Interviewer: The target is 3-deoxy-D-manno-octulosonate 8-phosphate phosphatase KdsC, from Gammaproteobacteria.

Target sequence: MSTDELSHRLAAVQLAAFDIDGVFTDGRFYLSDAGVESKAFCTLDGYGIRRALDAGIAVAVISGRQSRAVEIRMAELGVQHVYLGCKDKVAVFETLLAQLKLQASQCAYTGDDVPDLPLLRRAGIAIAVANAHPQVVAECDFVTQWRGGYGAVRDVCDRLLAARDQPAPA

Starting minibinder: VEESKEEFEEDLEARFEFIRKVKELLKLARRPALGEDFRELLEKMRELYMENYGPEMAEIKVEYFKEDVKEYKRRQ

Here is the predicted structure of the unmutated complex.
Amino acid sequence: MSTDELSHRLAAVQLAAFDIDGVFTDGRFYLSDAGVESKAFCTLDGYGIRRALDAGIAVAVISGRQSRAVEIRMAELGVQHVYLGCKDKVAVFETLLAQLKLQASQCAYTGDDVPDLPLLRRAGIAIAVANAHPQVVAECDFVTQWRGGYGAVRDVCDRLLAARDQPAPA
Amino acid sequence: VEESKEEFEEDLEARFEFIRKVKELLKLARRPALGEDFRELLEKMRELYMENYGPEMAEIKVEYFKEDVKEYKRRQ
């Protein structure tokens, strides 16, 4: 795939879908003796998500892990498509595409680890975060400049928006 | 400061090239007749991540690369 082709495909994205752990976060979370989980989110990502939503890009999060912290953060950002505790992320993704009347070619998915590979292979644009497993990087269309939890999601949003600002080919 | 078309294209090319280099190193490490120094491949992976992401990331990804190759060889 050429960089011109990648630029064109980025400009066509209407749905940006993300994993949470290792993507919005650095892959770490804190678990108390009482089983209370907490996570650290990046404020750069929040701004990126708001800009993407304001530009009309739908945003979804698809995670295999239940988390109240994620529910709170996504609600705060205005993300309407929040799927947690997923056993089959690909099935959730296909249902979401049908709901939004989108093709996979109009979706970017960002992941960090081997369990993300089935969904990365189904998305029109597969994106690895900087901290991703090398096997995941090898199957993606591009890699973020910043790590998960340190601006990776912001980088994705910035690149999607920048692609929309590029002149159309003659 | 807005990004020029040239800057945007150069950025995408750099990200794409990084992926090509990771693919090549994985492919070389997985060959059945790996007669080349596996340590040399590890060092090339380290250098690639060092150049792009710094020393902490380089060490983490070298360990992932080692584990990936071990798992692949175990399956053969």
């Amino acid at each position: 795939m050429s960089t011109d082709e990648l630029s064109h495909r980025l400009a066509a994205v209407q749905l940006a879908a993300f994993d949470i752990d290792g993507v919005f976060t650095d892959g770490r979370f804190y678990l108390s003796d009482a089983g209370v989980e907490s996570k650290a989110f990046c404020t750069l990502d929040g701004y990126g998500i708001r800009r993407a939503l304001d530009a009309g890009i739908a945003v979804a999060v698809i995670s295999g892990r239940q988390s109240r912290a994620v529910e709170i953060r996504m609600a705060e950002l205005g993300v309407q498509h929040v799927y947690l505790g997923c056993k089959d992320k690909v099935a959730v993704f296909e249902t979401l595409l049908a709901q939004l009347k989108l093709q996979a070619s109009q979706c970017a998915y960002t992941g960090d680890d081997v369990p993300d590979l089935p969904l990365l292979r189904r998305a029109g644009i597969a994106i690895a975060v900087a901290n991703a497993h090398p096997q995941v990087v090898a199957e993606c269309d591009f890699v973020t400049q910043w790590r998960g939890g340190y601006g990776a999601v912001r980088d994705v949003c910035d690149r999607l928006l920048a692609a929309r600002d590029q002149p159309a080919p003659a | 400061v807005e990004e020029s078309k040239e800057e945007f294209e150069e950025d995408l090319e750099a990200r794409f090239e990084f992926i090509r280099k990771v693919k090549e190193l994985l492919k070389l490490a997985r060959r059945p007749a790996l007669g080349e120094d596996f340590r040399e491949l590890l060092e090339k992976m380290r250098e690639l991540y060092m150049e792009n992401y710094g020393p902490e990331m380089a060490e983490i990804k070298v360990e992932y690369f080692k584990e990936d190759v071990k798992e692949y060889k175990r399956r053969q």

All structures and binding effects here are computed predictions, not measurements.

If the binder carried Met57→Leu, would it bind more strongly? Met57 lies against the target's Asn131 and Arg147.

Designer: No, predicted binding weakens sharply, and the mutant has no reliable docking position. Branched leucine may fit poorly where flexible methionine can bend.

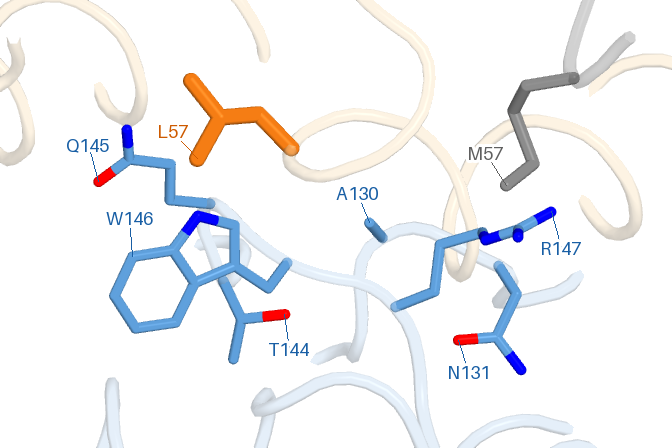
Met57→Leu, overlaid on the starting pose near target Asn131 and Arg147, with the old side chain gray, the new orange and target residues blue. Throughout, dashed lines are the polar contacts of just the one model drawn; a bond that most other predictions lack is treated as absent in the text.

Interviewer: Binder Glu9 sits near the target's like-charged Asp4. Does Glu9→Arg raise, lower or preserve binding?

Designer: It lowers predicted binding greatly, leaving the placement uncertain. Reversing the charge ought to relieve repulsion, so the contacts don't explain this.

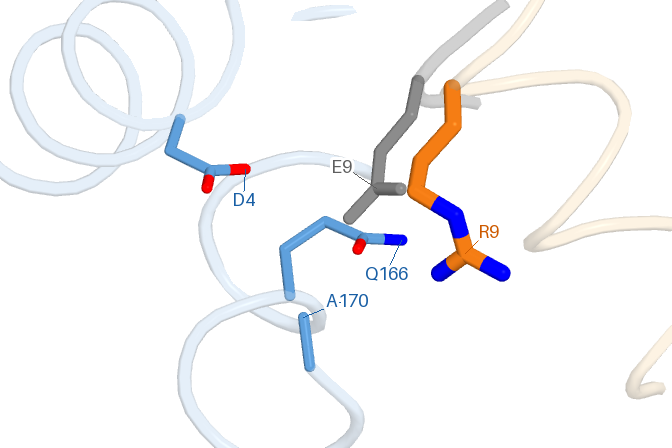
Glu9→Arg near target Asp4 and Gln166.

Interviewer: Will Glu56→Arg let the binder engage more strongly? Glu56 forms a salt bridge with target Arg147.

Designer: No, much less strongly in the model, with no convincing pose. An attraction probably becomes a repulsion between arginines.

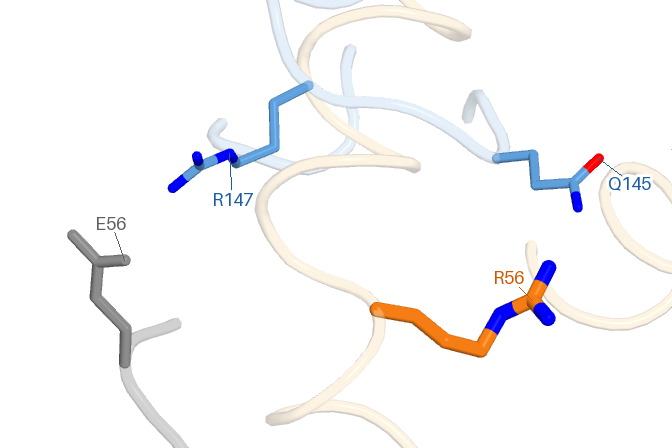
Glu56→Arg, overlaid on the starting pose near target Gln145 and Arg147.

Interviewer: Does Leu12→Ile + Tyr64→Arg reduce affinity? Leu12 touches target Ser7 and Leu10, while Tyr64 rests on target His133 and Pro134.

Designer: Yes, computed affinity drops steeply, and no dependable complex emerges. Altered branching or the lost aromatic ring could each spoil the packing.

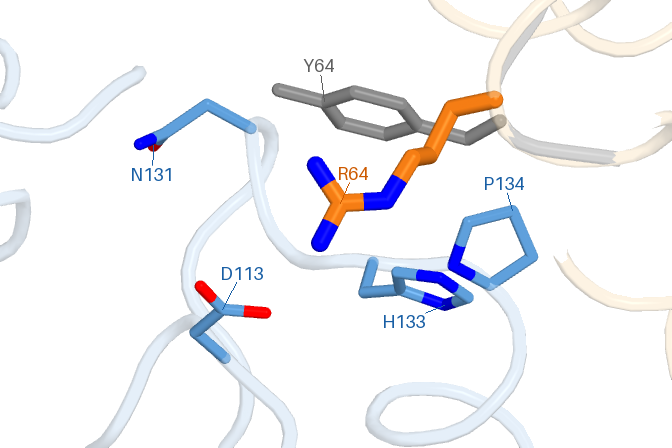
Tyr64→Arg, overlaid on the starting pose near target His133 and Pro134.

Interviewer: Binder Arg15 meets the target's Phe142, hydrogen-bonds to its Val143 backbone and pairs with its Asp155, close to its positive Arg159. Would Arg15→Lys strengthen binding?

Designer: No, binding is predicted to be far weaker, with the pose unresolved. Keeping the charge isn't enough; lysine may miss the backbone hydrogen bond.

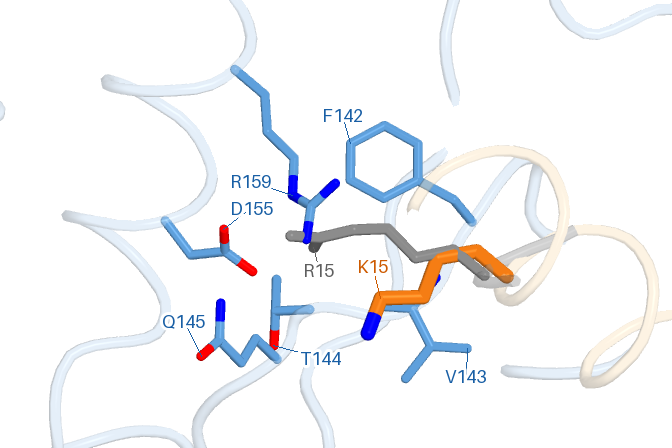
Arg15→Lys near target Phe142, Val143, Asp155 and Arg159.

Interviewer: Binder Lys5 only grazes target Gln166 and Pro167. Indicate what Lys5→Asn does to binding.

Designer: It lowers modelled binding greatly, and the docking becomes uncertain. Such faint contacts hardly explain that, though asparagine might unsettle the first helix.

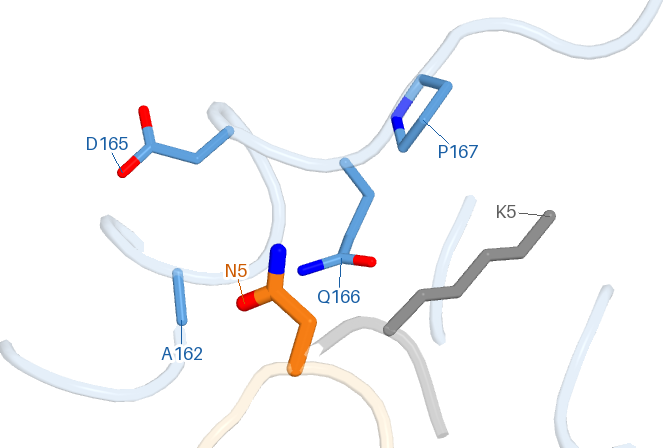
Lys5→Asn, overlaid on the starting pose near target Gln166 and Pro167.

Interviewer: Will Arg15→Lys + Asp68→Lys make the binder engage more strongly? Arg15's partners include target Val143 and Asp155, and Asp68 touches target His133.

Designer: No, far less strongly by prediction, with no settled pose. Lys15 does this alone, so we learn little about Lys68.

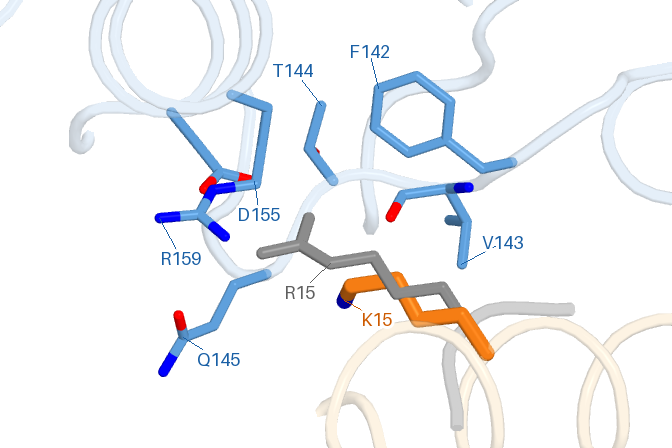
Arg15→Lys, overlaid on the starting pose near target Val143, Asp155 and Arg159.

Interviewer: Does Leu12→Ser, at the contact with target Ser7 and Leu10, reduce affinity?

Designer: Yes, expected affinity falls a long way, and the binder can't be placed reliably. Small, polar serine probably leaves that hydrophobic patch uncovered.

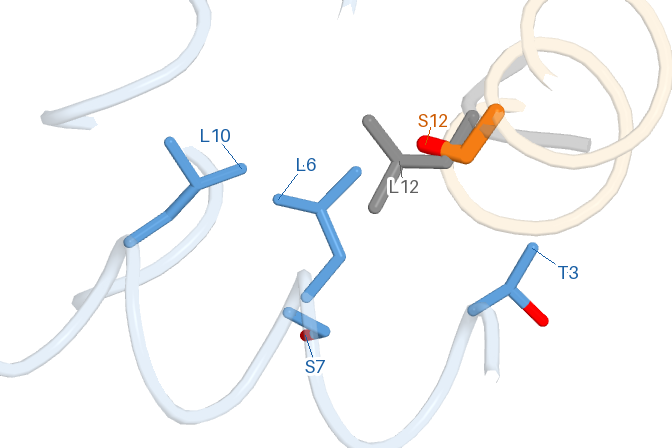
Leu12→Ser, overlaid on the starting pose near target Ser7 and Leu10.

Interviewer: Binder Phe18 covers target Val137 and Val143. With Phe18→Val, would binding get stronger?

Designer: No, it weakens greatly in the model, without a credible pose. Valine is still hydrophobic, but probably too short to reach.

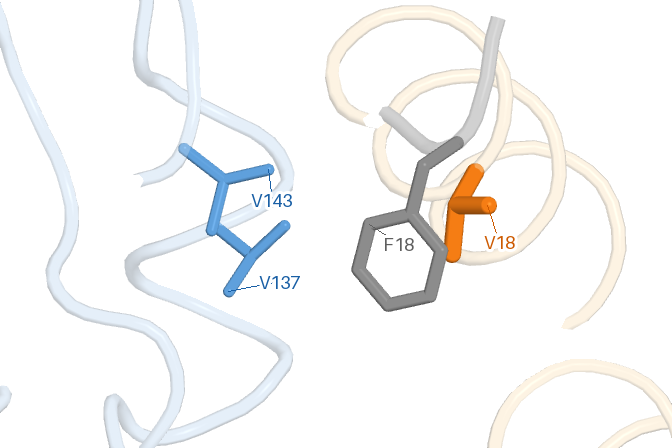
Phe18→Val, overlaid on the starting pose near target Val137 and Val143.

Interviewer: Binder Glu3, ahead of the first helix, makes a salt bridge with target Arg159. Does Glu3→Gln raise, lower or preserve binding?

Designer: It lowers predicted binding sharply, and the arrangement is unclear. Glutamine has nearly the same shape, which points to the missing charge.

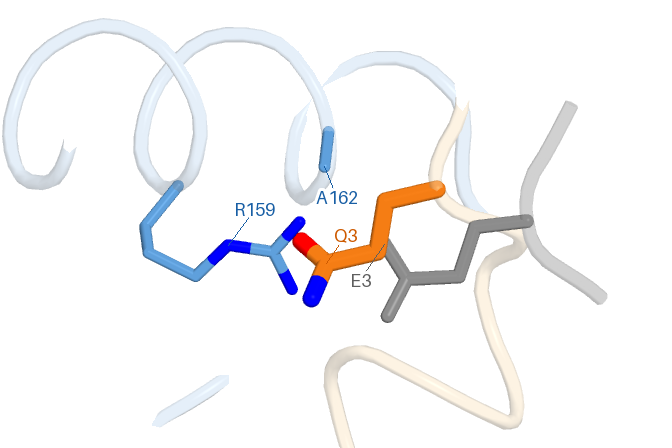
Glu3→Gln, overlaid on the starting pose near target Arg159 and Ala162.

Interviewer: Will Phe8→Gln let the binder engage more strongly? Phe8 lies across target Arg159, Ala162, Ala163 and Gln166.

Designer: No, computed engagement is far weaker, with no trustworthy pose. That stretch of target helix likely suits a broad nonpolar ring better than an amide.

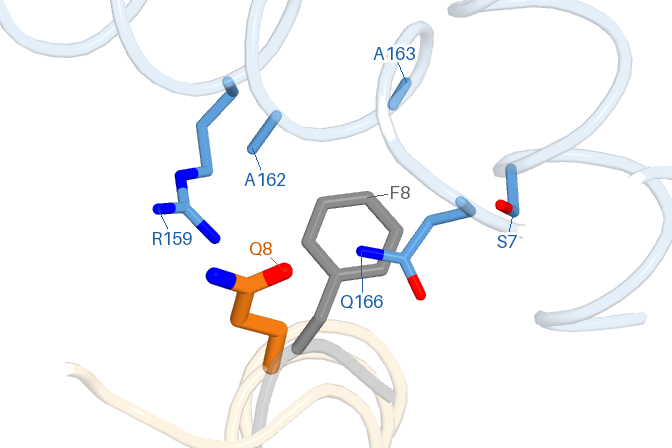
Phe8→Gln, overlaid on the starting pose near target Arg159, Ala162, Ala163 and Gln166.

Interviewer: Does Arg15→Asn reduce affinity? This is the arginine touching target Phe142, Val143, Asp155 and Arg159.

Designer: No, predicted affinity seems steady, and the starting design remains the incumbent. Asn15 packs against target Phe142 and Val143 and keeps the backbone hydrogen bond. Losing the attraction to Asp155 may be offset by escaping repulsion from Arg159. Binder Phe8 also leaves target Arg159, and binder Phe18 leaves target Val137.

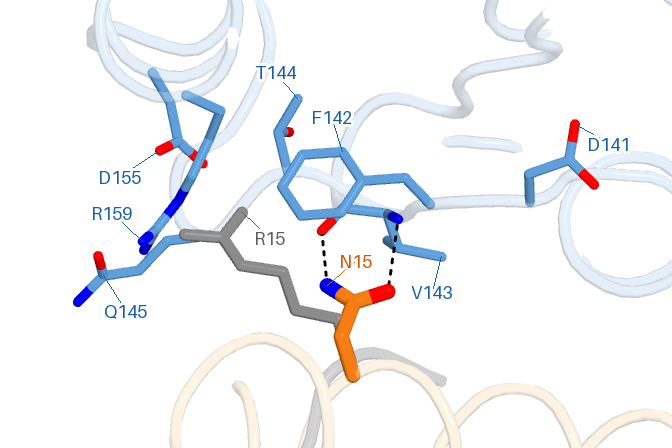
Arg15→Asn near target Phe142, Val143, Asp155 and Arg159.

Interviewer: Binder Ile60, in the third helix, has no lasting target contact. Would Ile60→Glu strengthen binding?

Designer: Yes, it is predicted to get stronger, and this mutant becomes the incumbent. Glu60 only brushes target Arg147, but opposite charges can attract without close contact, which may explain the gain.

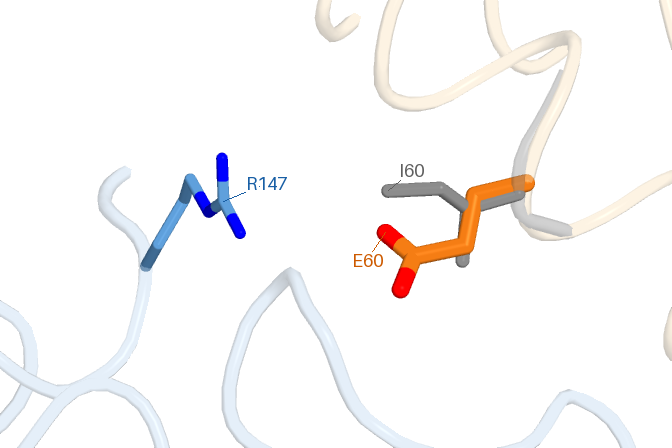
Ile60→Glu near target Arg147.

Interviewer: Indicate how Glu9→Arg + Met45→Phe affects the incumbent's binding. Glu9 is near target Asp4, and Met45, in the second helix, makes no steady target contact.

Designer: It raises predicted binding, so both replacements join Glu60 in the incumbent. Arg9 forms a salt bridge with target Asp4, and Phe45 settles against target Pro134. Charge pairing and ring packing could both help. Arg9 alone fares badly in the starting design, so context seems to matter, and neither replacement can take sole credit.

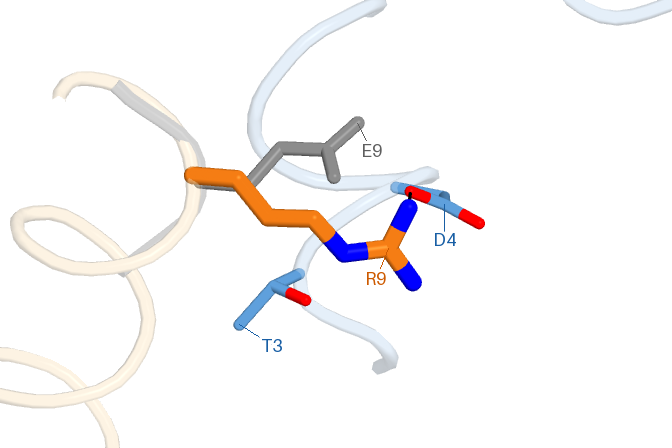
Glu9→Arg near target Thr3 and Asp4.

Interviewer: Will Glu3→Leu + Leu12→Arg let the binder engage more strongly? Glu3 pairs with target Arg159, and Leu12 now touches target Ser7, Leu10 and Phe142.

Designer: No, much less strongly in the model, so the incumbent stays. Leu3 loses target contact, while Arg12 shifts to target Leu6 and hydrogen-bonds to the target's Thr3 backbone. Binder Arg9 loses its salt bridge, and binder Phe8 slips off target Ala163 and Gln166. Either replacement might dislodge this end of the helix.

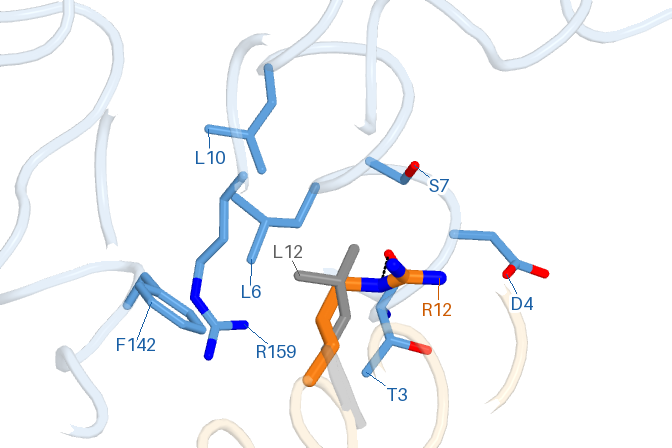
Leu12→Arg near target Thr3, Leu6, Leu10 and Phe142.

Interviewer: Does Lys61→Gln reduce affinity? Lys61 touches target Asn131 and Pro134 and hydrogen-bonds to the Asn131 backbone.

Designer: No, computed affinity increases, and Gln61 enters the incumbent. It gives up that packing but hydrogen-bonds to the backbone of both target Asn131 and Ala132. An amide, able to donate and accept, probably suits this loop.

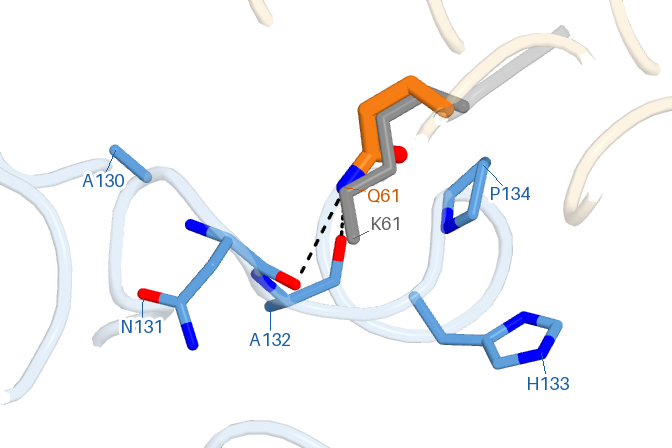
Lys61→Gln near target Asn131, Ala132 and Pro134.

Interviewer: If the binder carried Glu10→Gly + Phe16→Leu, would binding get stronger? Glu10 has no regular target partner, and Phe16 rests on target Met1.

Designer: No, predicted binding stays about the same, and neither is kept. Gly10 remains out of contact, while Leu16 moves to target Thr3 and Leu6. Binder Arg9, Leu12 and Asp68 pick up target Thr3, Leu6 and His133, respectively. The new packing may simply compensate for the old.

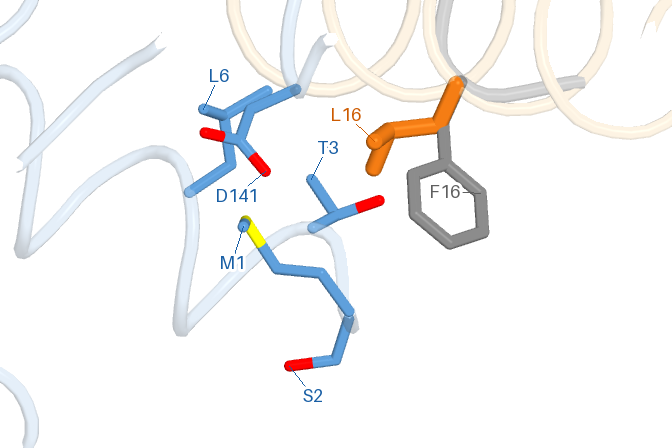
Phe16→Leu near target Met1, Thr3 and Leu6.

Interviewer: Does Phe45→Tyr + Gln61→His raise, lower or preserve binding? Phe45 sits on target Pro134, and Gln61 bonds to the backbone of target Asn131 and Ala132.

Designer: It lowers modelled binding greatly, and the incumbent stands. Tyr45 scarcely reaches target Pro134, and His61 touches target Asn131 without the hydrogen bonds. Binder Val22 leaves target Pro134, and binder Tyr64 leaves target His133. Binder Ile19 and Asp68 gain target Cys140 and His133, apparently too little to compensate. Either replacement could be responsible.

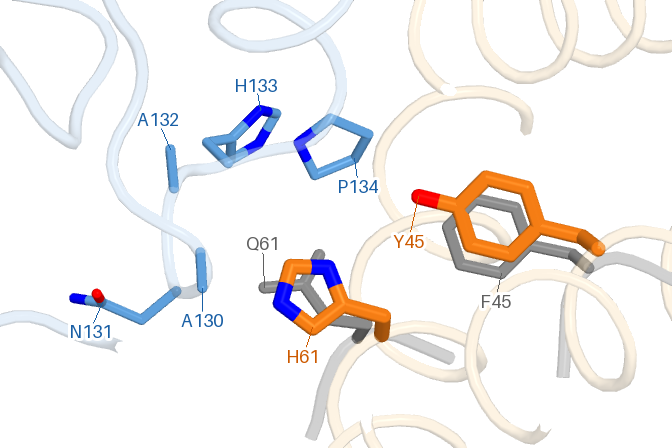
Phe45→Tyr + Gln61→His near target Asn131, Ala132, His133 and Pro134.

Interviewer: Which design is best overall?

Designer: The incumbent, carrying Glu9→Arg + Met45→Phe + Ile60→Glu + Lys61→Gln. It is predicted to bind far better than the start, with a confidently modelled interface in which Glu60 now forms a salt bridge with target Arg147.

Final sequence: VEESKEEFREDLEARFEFIRKVKELLKLARRPALGEDFRELLEKFRELYMENYGPEMAEEQVEYFKEDVKEYKRRQ

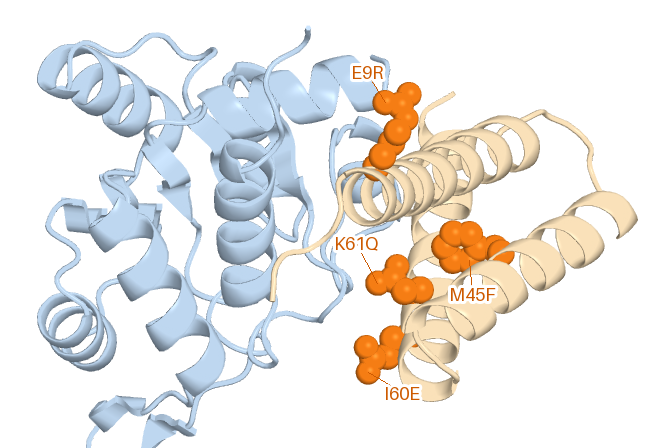
The final complex, with the target pale blue, the binder pale orange and side chains differing from the start as orange spheres.

Interviewer: What does this target want from a binder?

Designer: The predictions favor substantial nonpolar side chains along the binder's first helix: Phe8 over target Ala162 and Ala163, Leu12 against target Leu10 and Phe142, and Phe18 on target Val143. Binder Val22, Phe45 and Tyr64 gather around target Pro134, with Met57 beside target Asn131.

They also favor acids facing the target's arginines: binder Glu3 and Asp11 at Arg159, and binder Glu56 and Glu60 toward Arg147. Binder Arg9 complements target Asp4, though it appears in an improved design only alongside Phe45 and Glu60. Hydrogen bonds to the target's backbone come from binder Gln61, Tyr53 and position 15, where arginine or asparagine serves.

The predictions argue against shrinking the hydrophobic anchors or making them polar, neutralizing binder Glu3, and placing a positive charge opposite target Arg147. Even mild-looking binder replacements, such as Met57→Leu and Arg15→Lys, can carry a large predicted cost.